Student: The target is a polymerase nucleotidyl transferase domain-containing protein from Actinomycetes: MIDAATPILKALAAERGFTDLALFGSVARGQSRMDSDVDLLVRPPQGATISDLVDLRELFERVLDRPVDLVTYGGLKAGIDDVIFRDSVAL

The starting binder is a nanobody: QVQLQESGGGLVQAGGSLRLSCAASGTISSSDPMGWYRQAPGKEREFVATILGGGFTLYADSVKGRFTISRDNAKNTVYLQMNSLKPEDTAVYYCAVFVLRRRVQVYWGQGTQVTVSS

Predicted structure:
């Protein structure tokens, strides 16, 4: 499911100006349960709003049929979020 | 509920061209993403190209510049124009549609063989 859906997620993000989609967290480590959140990193375009991120997350949730935690690169803090950077898998 | 039928495959010399078609029947929307995947013998299925309802396209790096995906929403048909074919393009090509309703349902065609000889 995720493998076949990945290009669709990338296309949906790119259509909206988002780039650098990456997977992180338990799914990226191969340790997820069936109902685990899918943790995704994304780079928003200039001028993107909170509403744009929420809309994208909801669309990803519909494609994946699972909860999605959508995090932006600008929202990460060095030293606190180093695990996210270390474990992320570019999509 | 949704059935996909690929056509247009065959044997072609390297450097040649083929055009694949995939007609969808059943309940789909013009906004449902459609795409092409392929599977070579002994390999996992890999992504080739997708087209979104608004016309946005995305291609695998291995086919960029050589393949073009398009769709005819009136006919619920997606096409893959394959130019400058290489032996490594040899595979069974599958059409897919991602029906985006409350939950995604993915439908696959039966596949059409493309064989590129050197």
């Amino acid at each position: 499911m995720i493998d076949a859906a990945t290009p669709i997620l990338k296309a949906l993000a790119a259509e909206r100006g988002f780039t650098d989609l990456a997977l992180f967290g338990s799914v990226a480590r191969g340790q997820s349960r069936m109902d685990s959140d899918v943790d995704l990193l994304v780079r928003p375009p200039q001028g993107a709003t909170i509403s744009d991120l929420v809309d994208l997350r909801e669309l990803f949730e519909r494609v994946l049929d699972r909860p999605v935690d959508l995090v932006t690169y600008g929202g990460l803090k060095a030293g606190i979020d180093d695990v996210i950077f270390r474990d992320s898998v570019a999509l | 509920q949704v059935q996909l039928q690929e056509s247009g495959g065959g044997l072609v010399q390297a450097g040649g061209s083929l055009r694949l078609s995939c007609a969808a029947s059943g309940t789909i929307s013009s906004s449902d993403p459609m795409g092409w995947y392929r599977q070579a013998p002994g390999k996992e299925r890999e992504f080739v190209a997708t087209i979104l309802g608004g016309g946005f396209t995305l291609y695998a790096d291995s086919v960029k510049g050589r393949f073009t995906i398009s769709r005819d929403n009136a006919k619920n048909t997606v096409y893959l124009q394959m130019n400058s074919l290489k032996p490594e393009d040899t595979a069974v090509y599958y059409c897919a549609v991602f029906v985006l309703r409350r939950r995604v349902q993915v439908y696959w065609g039966q596949g059409t063989q493309v064989t590129v000889s050197s």

Where do they meet?

Tutor: Mainly along a target helix running from Ala4 to Glu15. Numbering each chain sequentially, without an antibody scheme, the binder's Pro33, Thr50 and Phe98 surround target Ile8. Its CDR2 residues Leu52, Phe56 and Leu58 gather around target Ala11, framework aromatics cover target Ala4 and Pro7, and CDR3 reaches target Arg62, Val63 and Asp65. All structures and binding changes here are computed, not measured.

Student: What is the verdict on changing the binder's valine 99 to phenylalanine: tighter, looser or the same?

Tutor: Tighter, in the prediction, so it carries forward. In CDR3, Val99 has no steady target contact, and Phe99 only grazes target Arg62. Binder Gln105 gains contact with target Asp65, but the loop loses a hydrogen bond, a salt bridge and some packing. The contacts don't explain the gain.

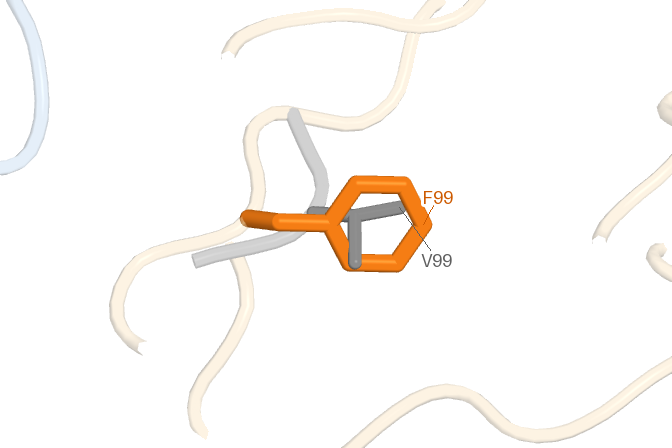
Valine 99 to phenylalanine, old side chain gray and new orange, with no target residue (blue in other close-ups) near enough to draw. Here and below, any dashes link polar atoms that lie close in one sampled model; only those that persist from model to model count as bonds in the text.

Student: Is phenylalanine 98 to leucine, with leucine 100 to alanine, likely to harm binding?

Tutor: Yes, the predicted harm is large. Phe98 rests against target Ala4, Ala5 and Ile8, while Leu100 brushes target Leu59, Arg62 and Val63. The variant cannot be placed reliably. Shrinking both CDR3 side chains may leave too little hydrophobic surface.

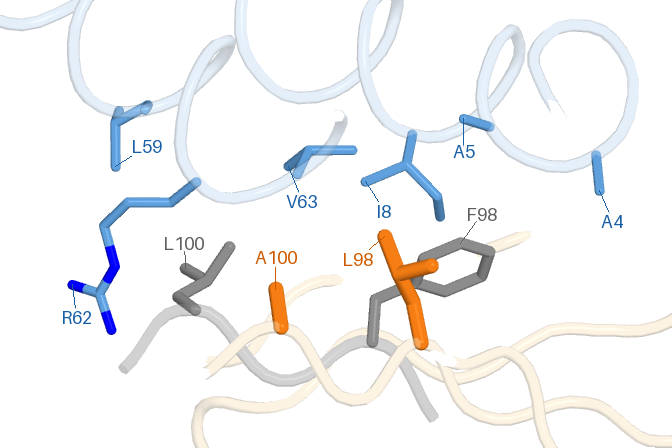
Phenylalanine 98 to leucine and leucine 100 to alanine, with target Ala4, Ile8 and Val63.

Student: With leucine 100 to glutamate and glutamine 105 to histidine, does it bind more or less avidly than the best design so far?

Tutor: Far less avidly, as modelled. Glu100 loses leucine's light contacts, and His105 merely skims target Asp65, where Gln105 lies against target Val63 and Asp65. A charge near target Leu59 and Val63 may be costly, but either change could be responsible.

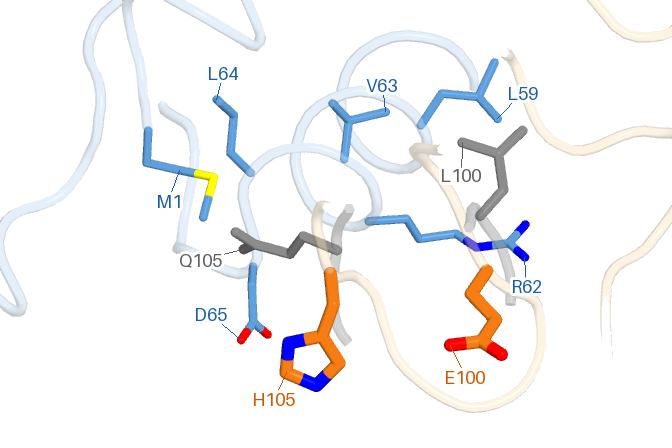
Leucine 100 to glutamate and glutamine 105 to histidine, with target Leu59, Val63 and Asp65.

Student: Does leucine 58 to aspartate make a stronger binder?

Tutor: No, it is predicted to be much weaker, with no dependable placement. Leu58 covers target Pro7, Lys10 and Ala11. Lysine might seem to invite an acid, but its long carbon stem and those neighbours probably form a greasy patch unsuited to a short, charged side chain.

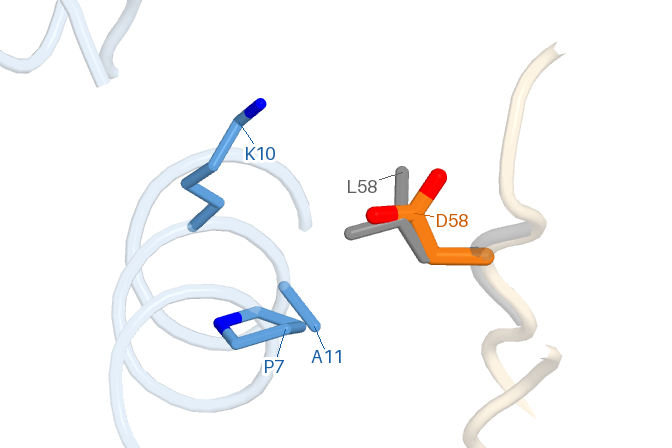
Leucine 58 to aspartate, laid onto the earlier pose, with target Pro7, Lys10 and Ala11.

Student: I only have budget for improved binding. Does phenylalanine 56 to arginine, with leucine 58 to phenylalanine, qualify?

Tutor: It doesn't; predicted binding drops sharply. Phe56 lies across target Ala11, Ala14 and Glu15, next to the patch Leu58 covers. Small alanines leave room for a flat ring against the helix. Adding charge and bulk may spoil that fit, though the variant's position is too uncertain to tell.

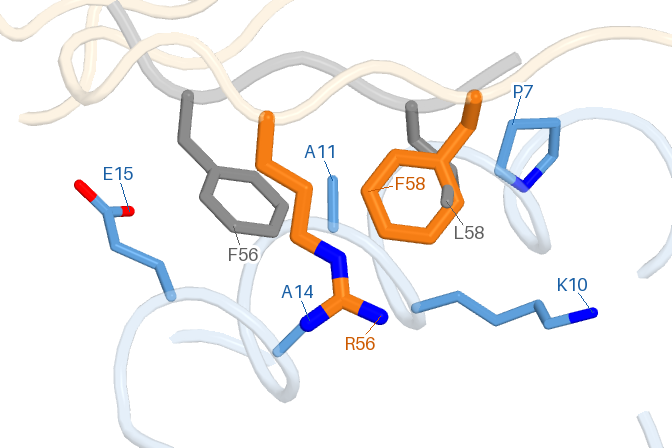
Phenylalanine 56 to arginine and leucine 58 to phenylalanine, with target Pro7, Ala11 and Glu15.

Student: Leucine 58 to tyrosine with glutamine 105 to proline: keep or toss?

Tutor: Keep; predicted binding improves, and this becomes the best design so far. Tyr58 holds target Lys10 and Ala11 but lets go of Pro7, while Pro105 only brushes target Val63. Binder Glu44 also no longer sits near target Asp3, possibly easing repulsion. Proline may steady CDR3, but neither change can take sole credit.

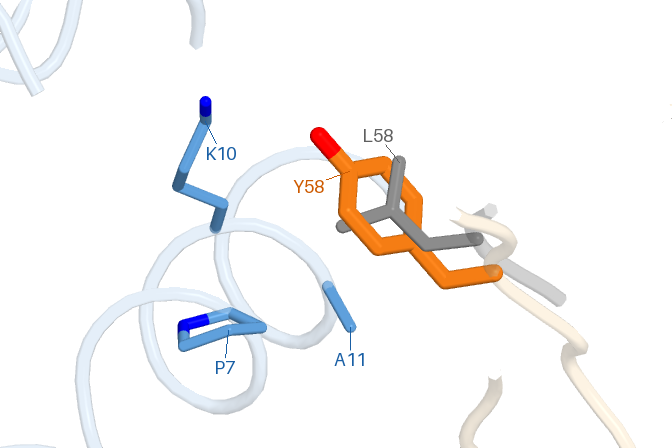
Leucine 58 to tyrosine, with target Pro7, Lys10 and Ala11.

Student: Your verdict on phenylalanine 98 to tyrosine with leucine 100 to methionine?

Tutor: Much looser, by prediction. Met100 settles against target Val63, but Tyr98 keeps only target Ile8, losing Ala4 and Ala5. The binder's Tyr37 and Trp108 also lose their packing on target Ala4, suggesting that this end of the interface loosens.

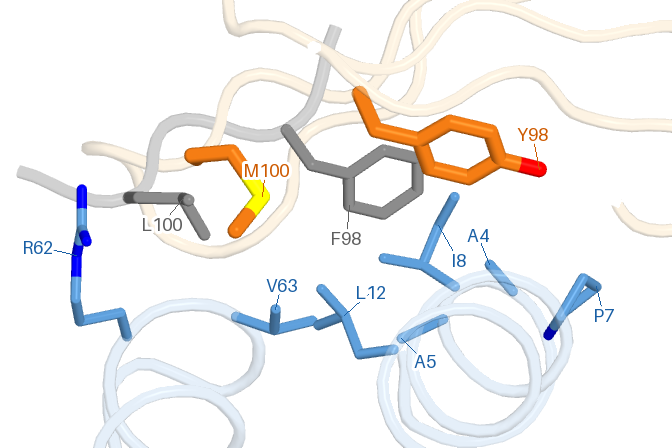
Phenylalanine 98 to tyrosine and leucine 100 to methionine, with target Ala4, Ile8 and Val63.

Student: Would threonine 50 to leucine with phenylalanine 56 to asparagine be harmful?

Tutor: Yes, binding is expected to suffer badly. Leu50 meets target Ile8 as threonine does, but the small, polar Asn56 retains none of the ring's contacts. Binder Leu52 and Tyr58 also lose target Lys10 or Leu12, the former being Tyr58's partner, so CDR2 probably sits less snugly overall.

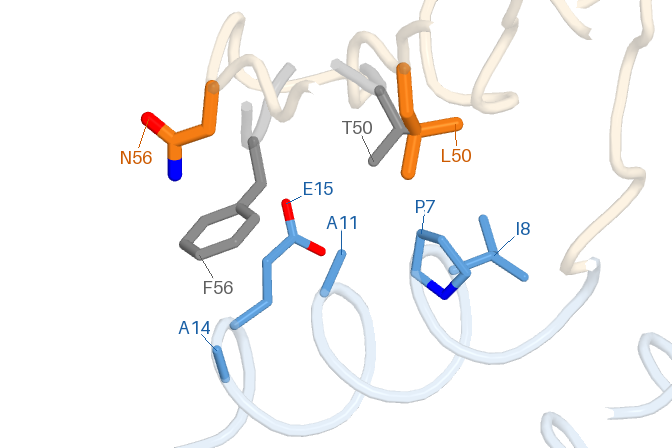
Threonine 50 to leucine and phenylalanine 56 to asparagine, with target Ile8, Ala11 and Ala14.

Student: Does phenylalanine 56 to arginine, with tyrosine 58 to glutamine, bind more or less avidly?

Tutor: Much less avidly, the prediction says. Arg56 still reaches target Ala11, Ala14 and Glu15, while Gln58 keeps target Ala11 but loses Lys10. Touching the same residues is apparently insufficient: flexible polar chains may cover this surface less well than rings.

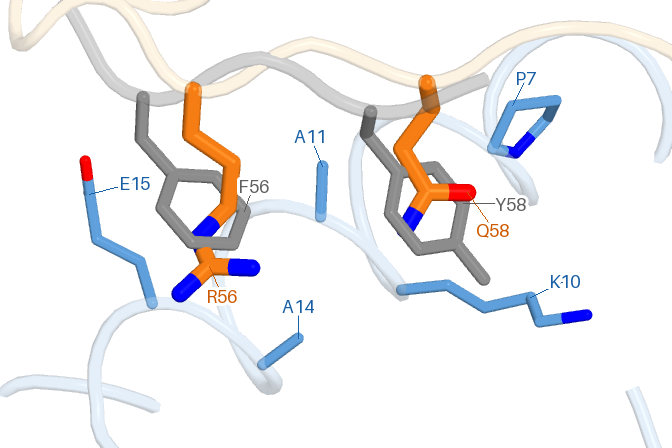
Phenylalanine 56 to arginine and tyrosine 58 to glutamine, with target Lys10, Ala11 and Glu15.

Student: Is the variant with tyrosine 58 to leucine and phenylalanine 99 to leucine stronger?

Tutor: No, it is predicted to bind about as well, so neither change is adopted. Leu58 regains target Pro7, and Leu99 grazes target Arg62 just as Phe99 does. Neither ring seems essential here when a hydrophobic replacement is present.

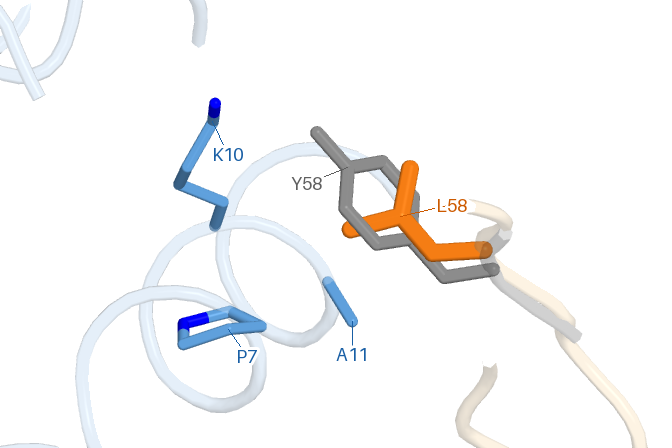
Tyrosine 58 to leucine, with target Pro7, Lys10 and Ala11.

Student: Does proline 33 to asparagine, with arginine 103 to histidine, earn a place in my budget?

Tutor: It doesn't; computed binding falls steeply, and no convincing arrangement emerges. Pro33, in CDR1, sits against target Ile8, while Arg103 lightly touches target Asp65. Putting a polar amide beside isoleucine could hurt, as could removing positive charge near aspartate.

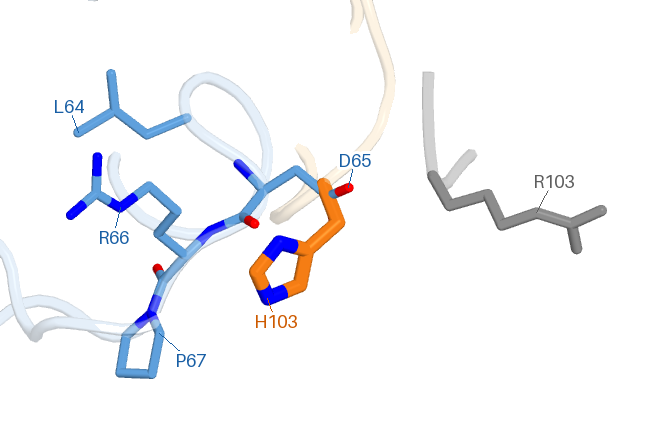
Arginine 103 to histidine, laid onto the earlier pose, with target Leu64, Asp65 and Arg66.

Student: Keep or toss phenylalanine 56 to glycine with phenylalanine 98 to tyrosine?

Tutor: Toss; predicted binding worsens greatly. Tyr98 hydrogen-bonds to the backbone of target Ala4 and contacts target Ala5, Ile8 and Val63. But Gly56 has no side chain to cover the helix, and Tyr58 loses target Lys10. The new bond apparently cannot compensate.

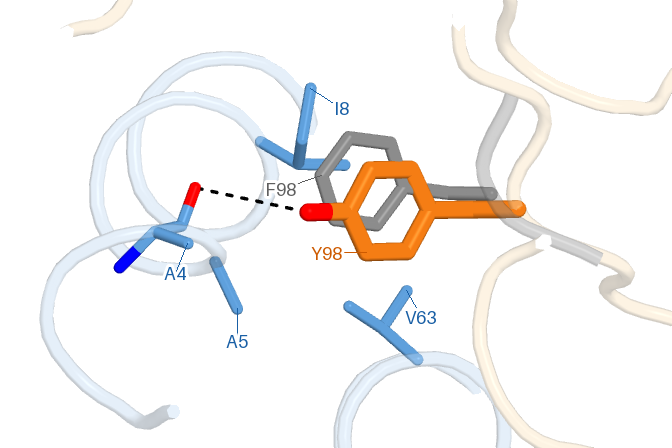
Phenylalanine 98 to tyrosine, with target Ala4, Ala5, Ile8 and Val63.

Student: Serine 31 to aspartate with proline 33 to isoleucine: tighter, looser or the same?

Tutor: Tighter, as modelled, and both carry forward. Ile33 keeps proline's contact with target Ile8 and adds target Leu12, one helical turn along, although Phe98 loses target Ala4. Position 31 has no steady contact before or after. Broader hydrophobic coverage is a plausible reason, but no variant separates the two changes.

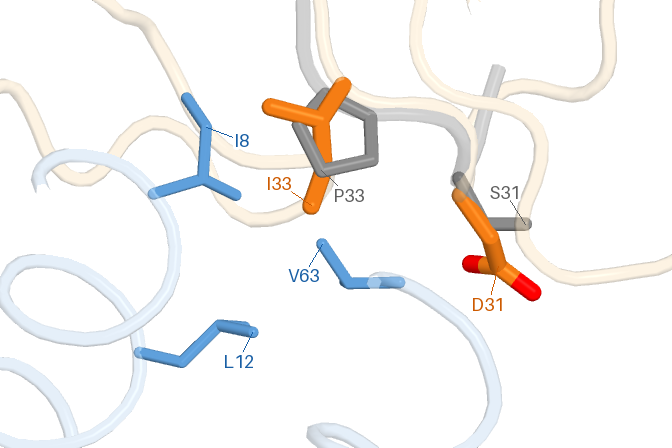
Serine 31 to aspartate and proline 33 to isoleucine, with target Ile8, Leu12 and Val63.

Student: On this background, is phenylalanine 98 to tyrosine with leucine 100 to methionine harmful?

Tutor: No, it is predicted to be neutral, and the best design so far stays. Tyr98 keeps target Ile8 and Val63 but loses Ala5. Met100 presses more closely on target Leu59, Arg62 and Val63, and its backbone hydrogen-bonds to Arg62. Meanwhile, Arg103 loses its salt bridge to target Asp65. Gains may offset losses; the same pair's earlier large penalty shows that context matters.

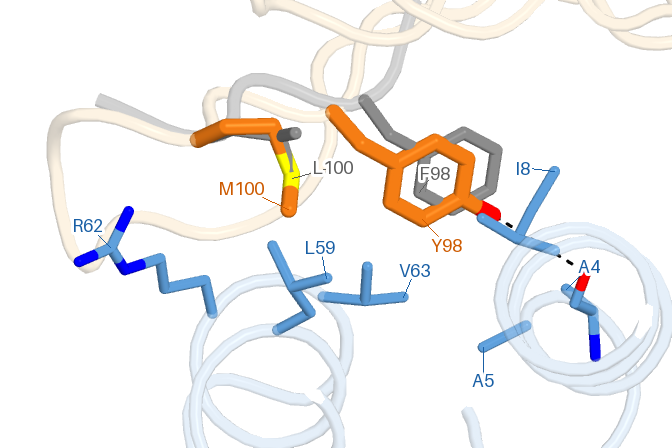
Phenylalanine 98 to tyrosine and leucine 100 to methionine, with target Ile8, Leu59 and Arg62.

Student: And phenylalanine 56 to glycine with phenylalanine 98 to tyrosine, now: more or less avid?

Tutor: Less avid, though the predicted loss is milder than before. Gly56 again gives up the ring's contacts, and Tyr98 loses target Ala5. Tyr58's contact with target Lys10 and Arg103's salt bridge also go. Uncovering the helix probably remains costly.

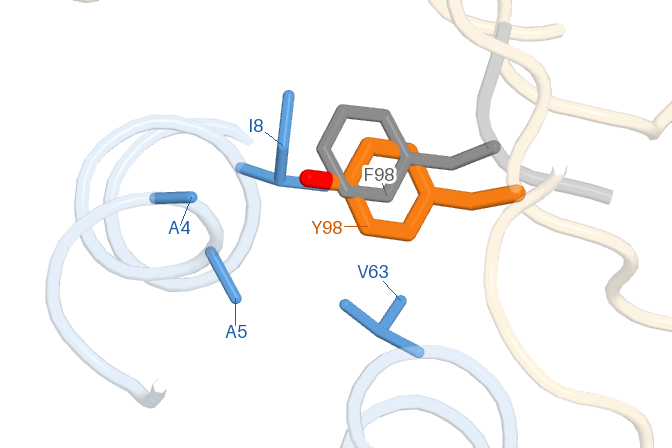
Phenylalanine 98 to tyrosine, with target Ala5, Ile8 and Val63.

Student: Does tyrosine 58 to lysine give a stronger binder?

Tutor: No, a far weaker one is predicted, without a trustworthy pose. Tyr58 lies against target Lys10 and Ala11, where lysine could meet repulsion. Since aspartate also fares badly here, the broader problem is probably burying either charge.

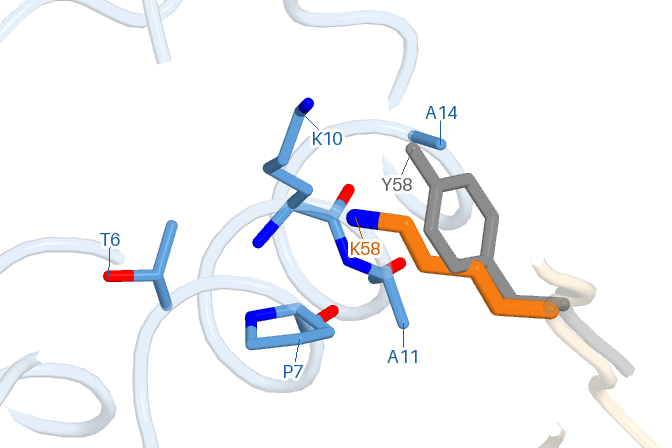
Tyrosine 58 to lysine, laid onto the earlier pose, with target Pro7, Lys10 and Ala11.

Student: Does glycine 54 to arginine, with phenylalanine 56 to glycine, qualify for my budget?

Tutor: It doesn't; expected binding goes down. Unlike Gly54, Arg54 reaches target Glu15, but it also approaches the like-charged target Arg16. Gly56 loses target Ala11 and Ala14 and only skims Glu15. New CDR3 contacts with target Leu59, Glu61 and Arg62 apparently don't make up the difference.

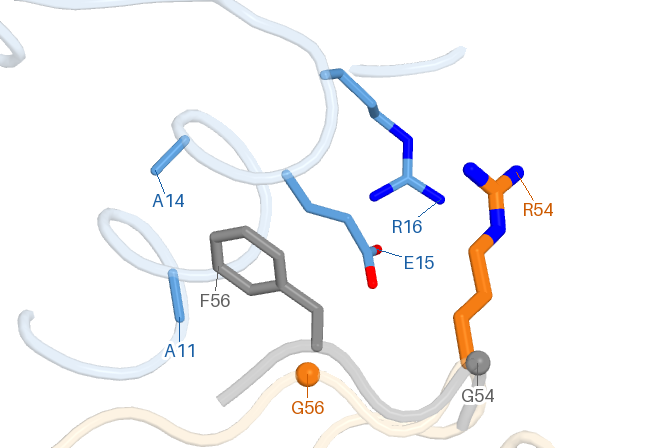
Glycine 54 to arginine and phenylalanine 56 to glycine, with target Ala11, Ala14, Glu15 and Arg16.

Student: Which design is best overall?

Tutor: The one carrying Asp31, Ile33, Tyr58, Phe99 and Pro105: QVQLQESGGGLVQAGGSLRLSCAASGTISSDDIMGWYRQAPGKEREFVATILGGGFTYYADSVKGRFTISRDNAKNTVYLQMNSLKPEDTAVYYCAVFFLRRRVPVYWGQGTQVTVSS

It is predicted to bind far better than the start, with moderate confidence in the modelled interface.

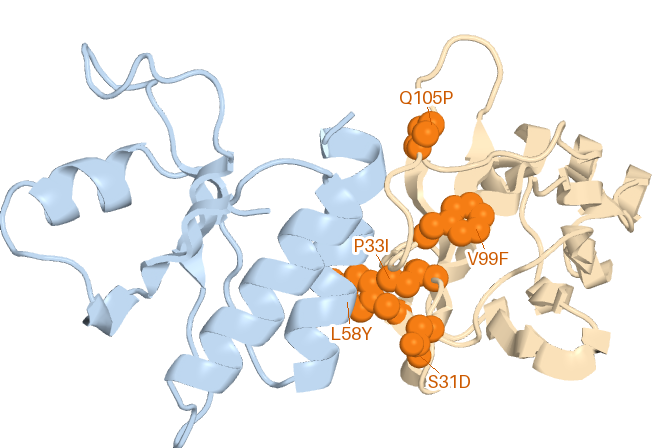
The final complex, target pale blue and binder pale orange, with side chains that differ from the start as orange spheres.

Student: What does this target want from a binder?

Tutor: The predictions favor hydrophobic cover along its first helix. On the binder, that means an aliphatic side chain such as Ile33 over target Ile8 and Leu12, a ring at 56 over target Ala11 and Ala14, and leucine or tyrosine at 58 against target Lys10. They favor an aromatic at 98 beside target Ile8, with tyrosine's acceptability seemingly dependent on context.

Thr50, Leu52 and the framework's Tyr37, Phe47 and Trp108 complete that surface, while Arg103 pairs with target Asp65 at the edge. Phe99 and Pro105 come with predicted gains despite little direct contact.

The clearest thing to avoid is charge at 58. The predictions also disfavor glycine or polar residues at 56, asparagine at 33, glutamate at 100 and shrinking 98 and 100 together, although those lessons all come from paired changes.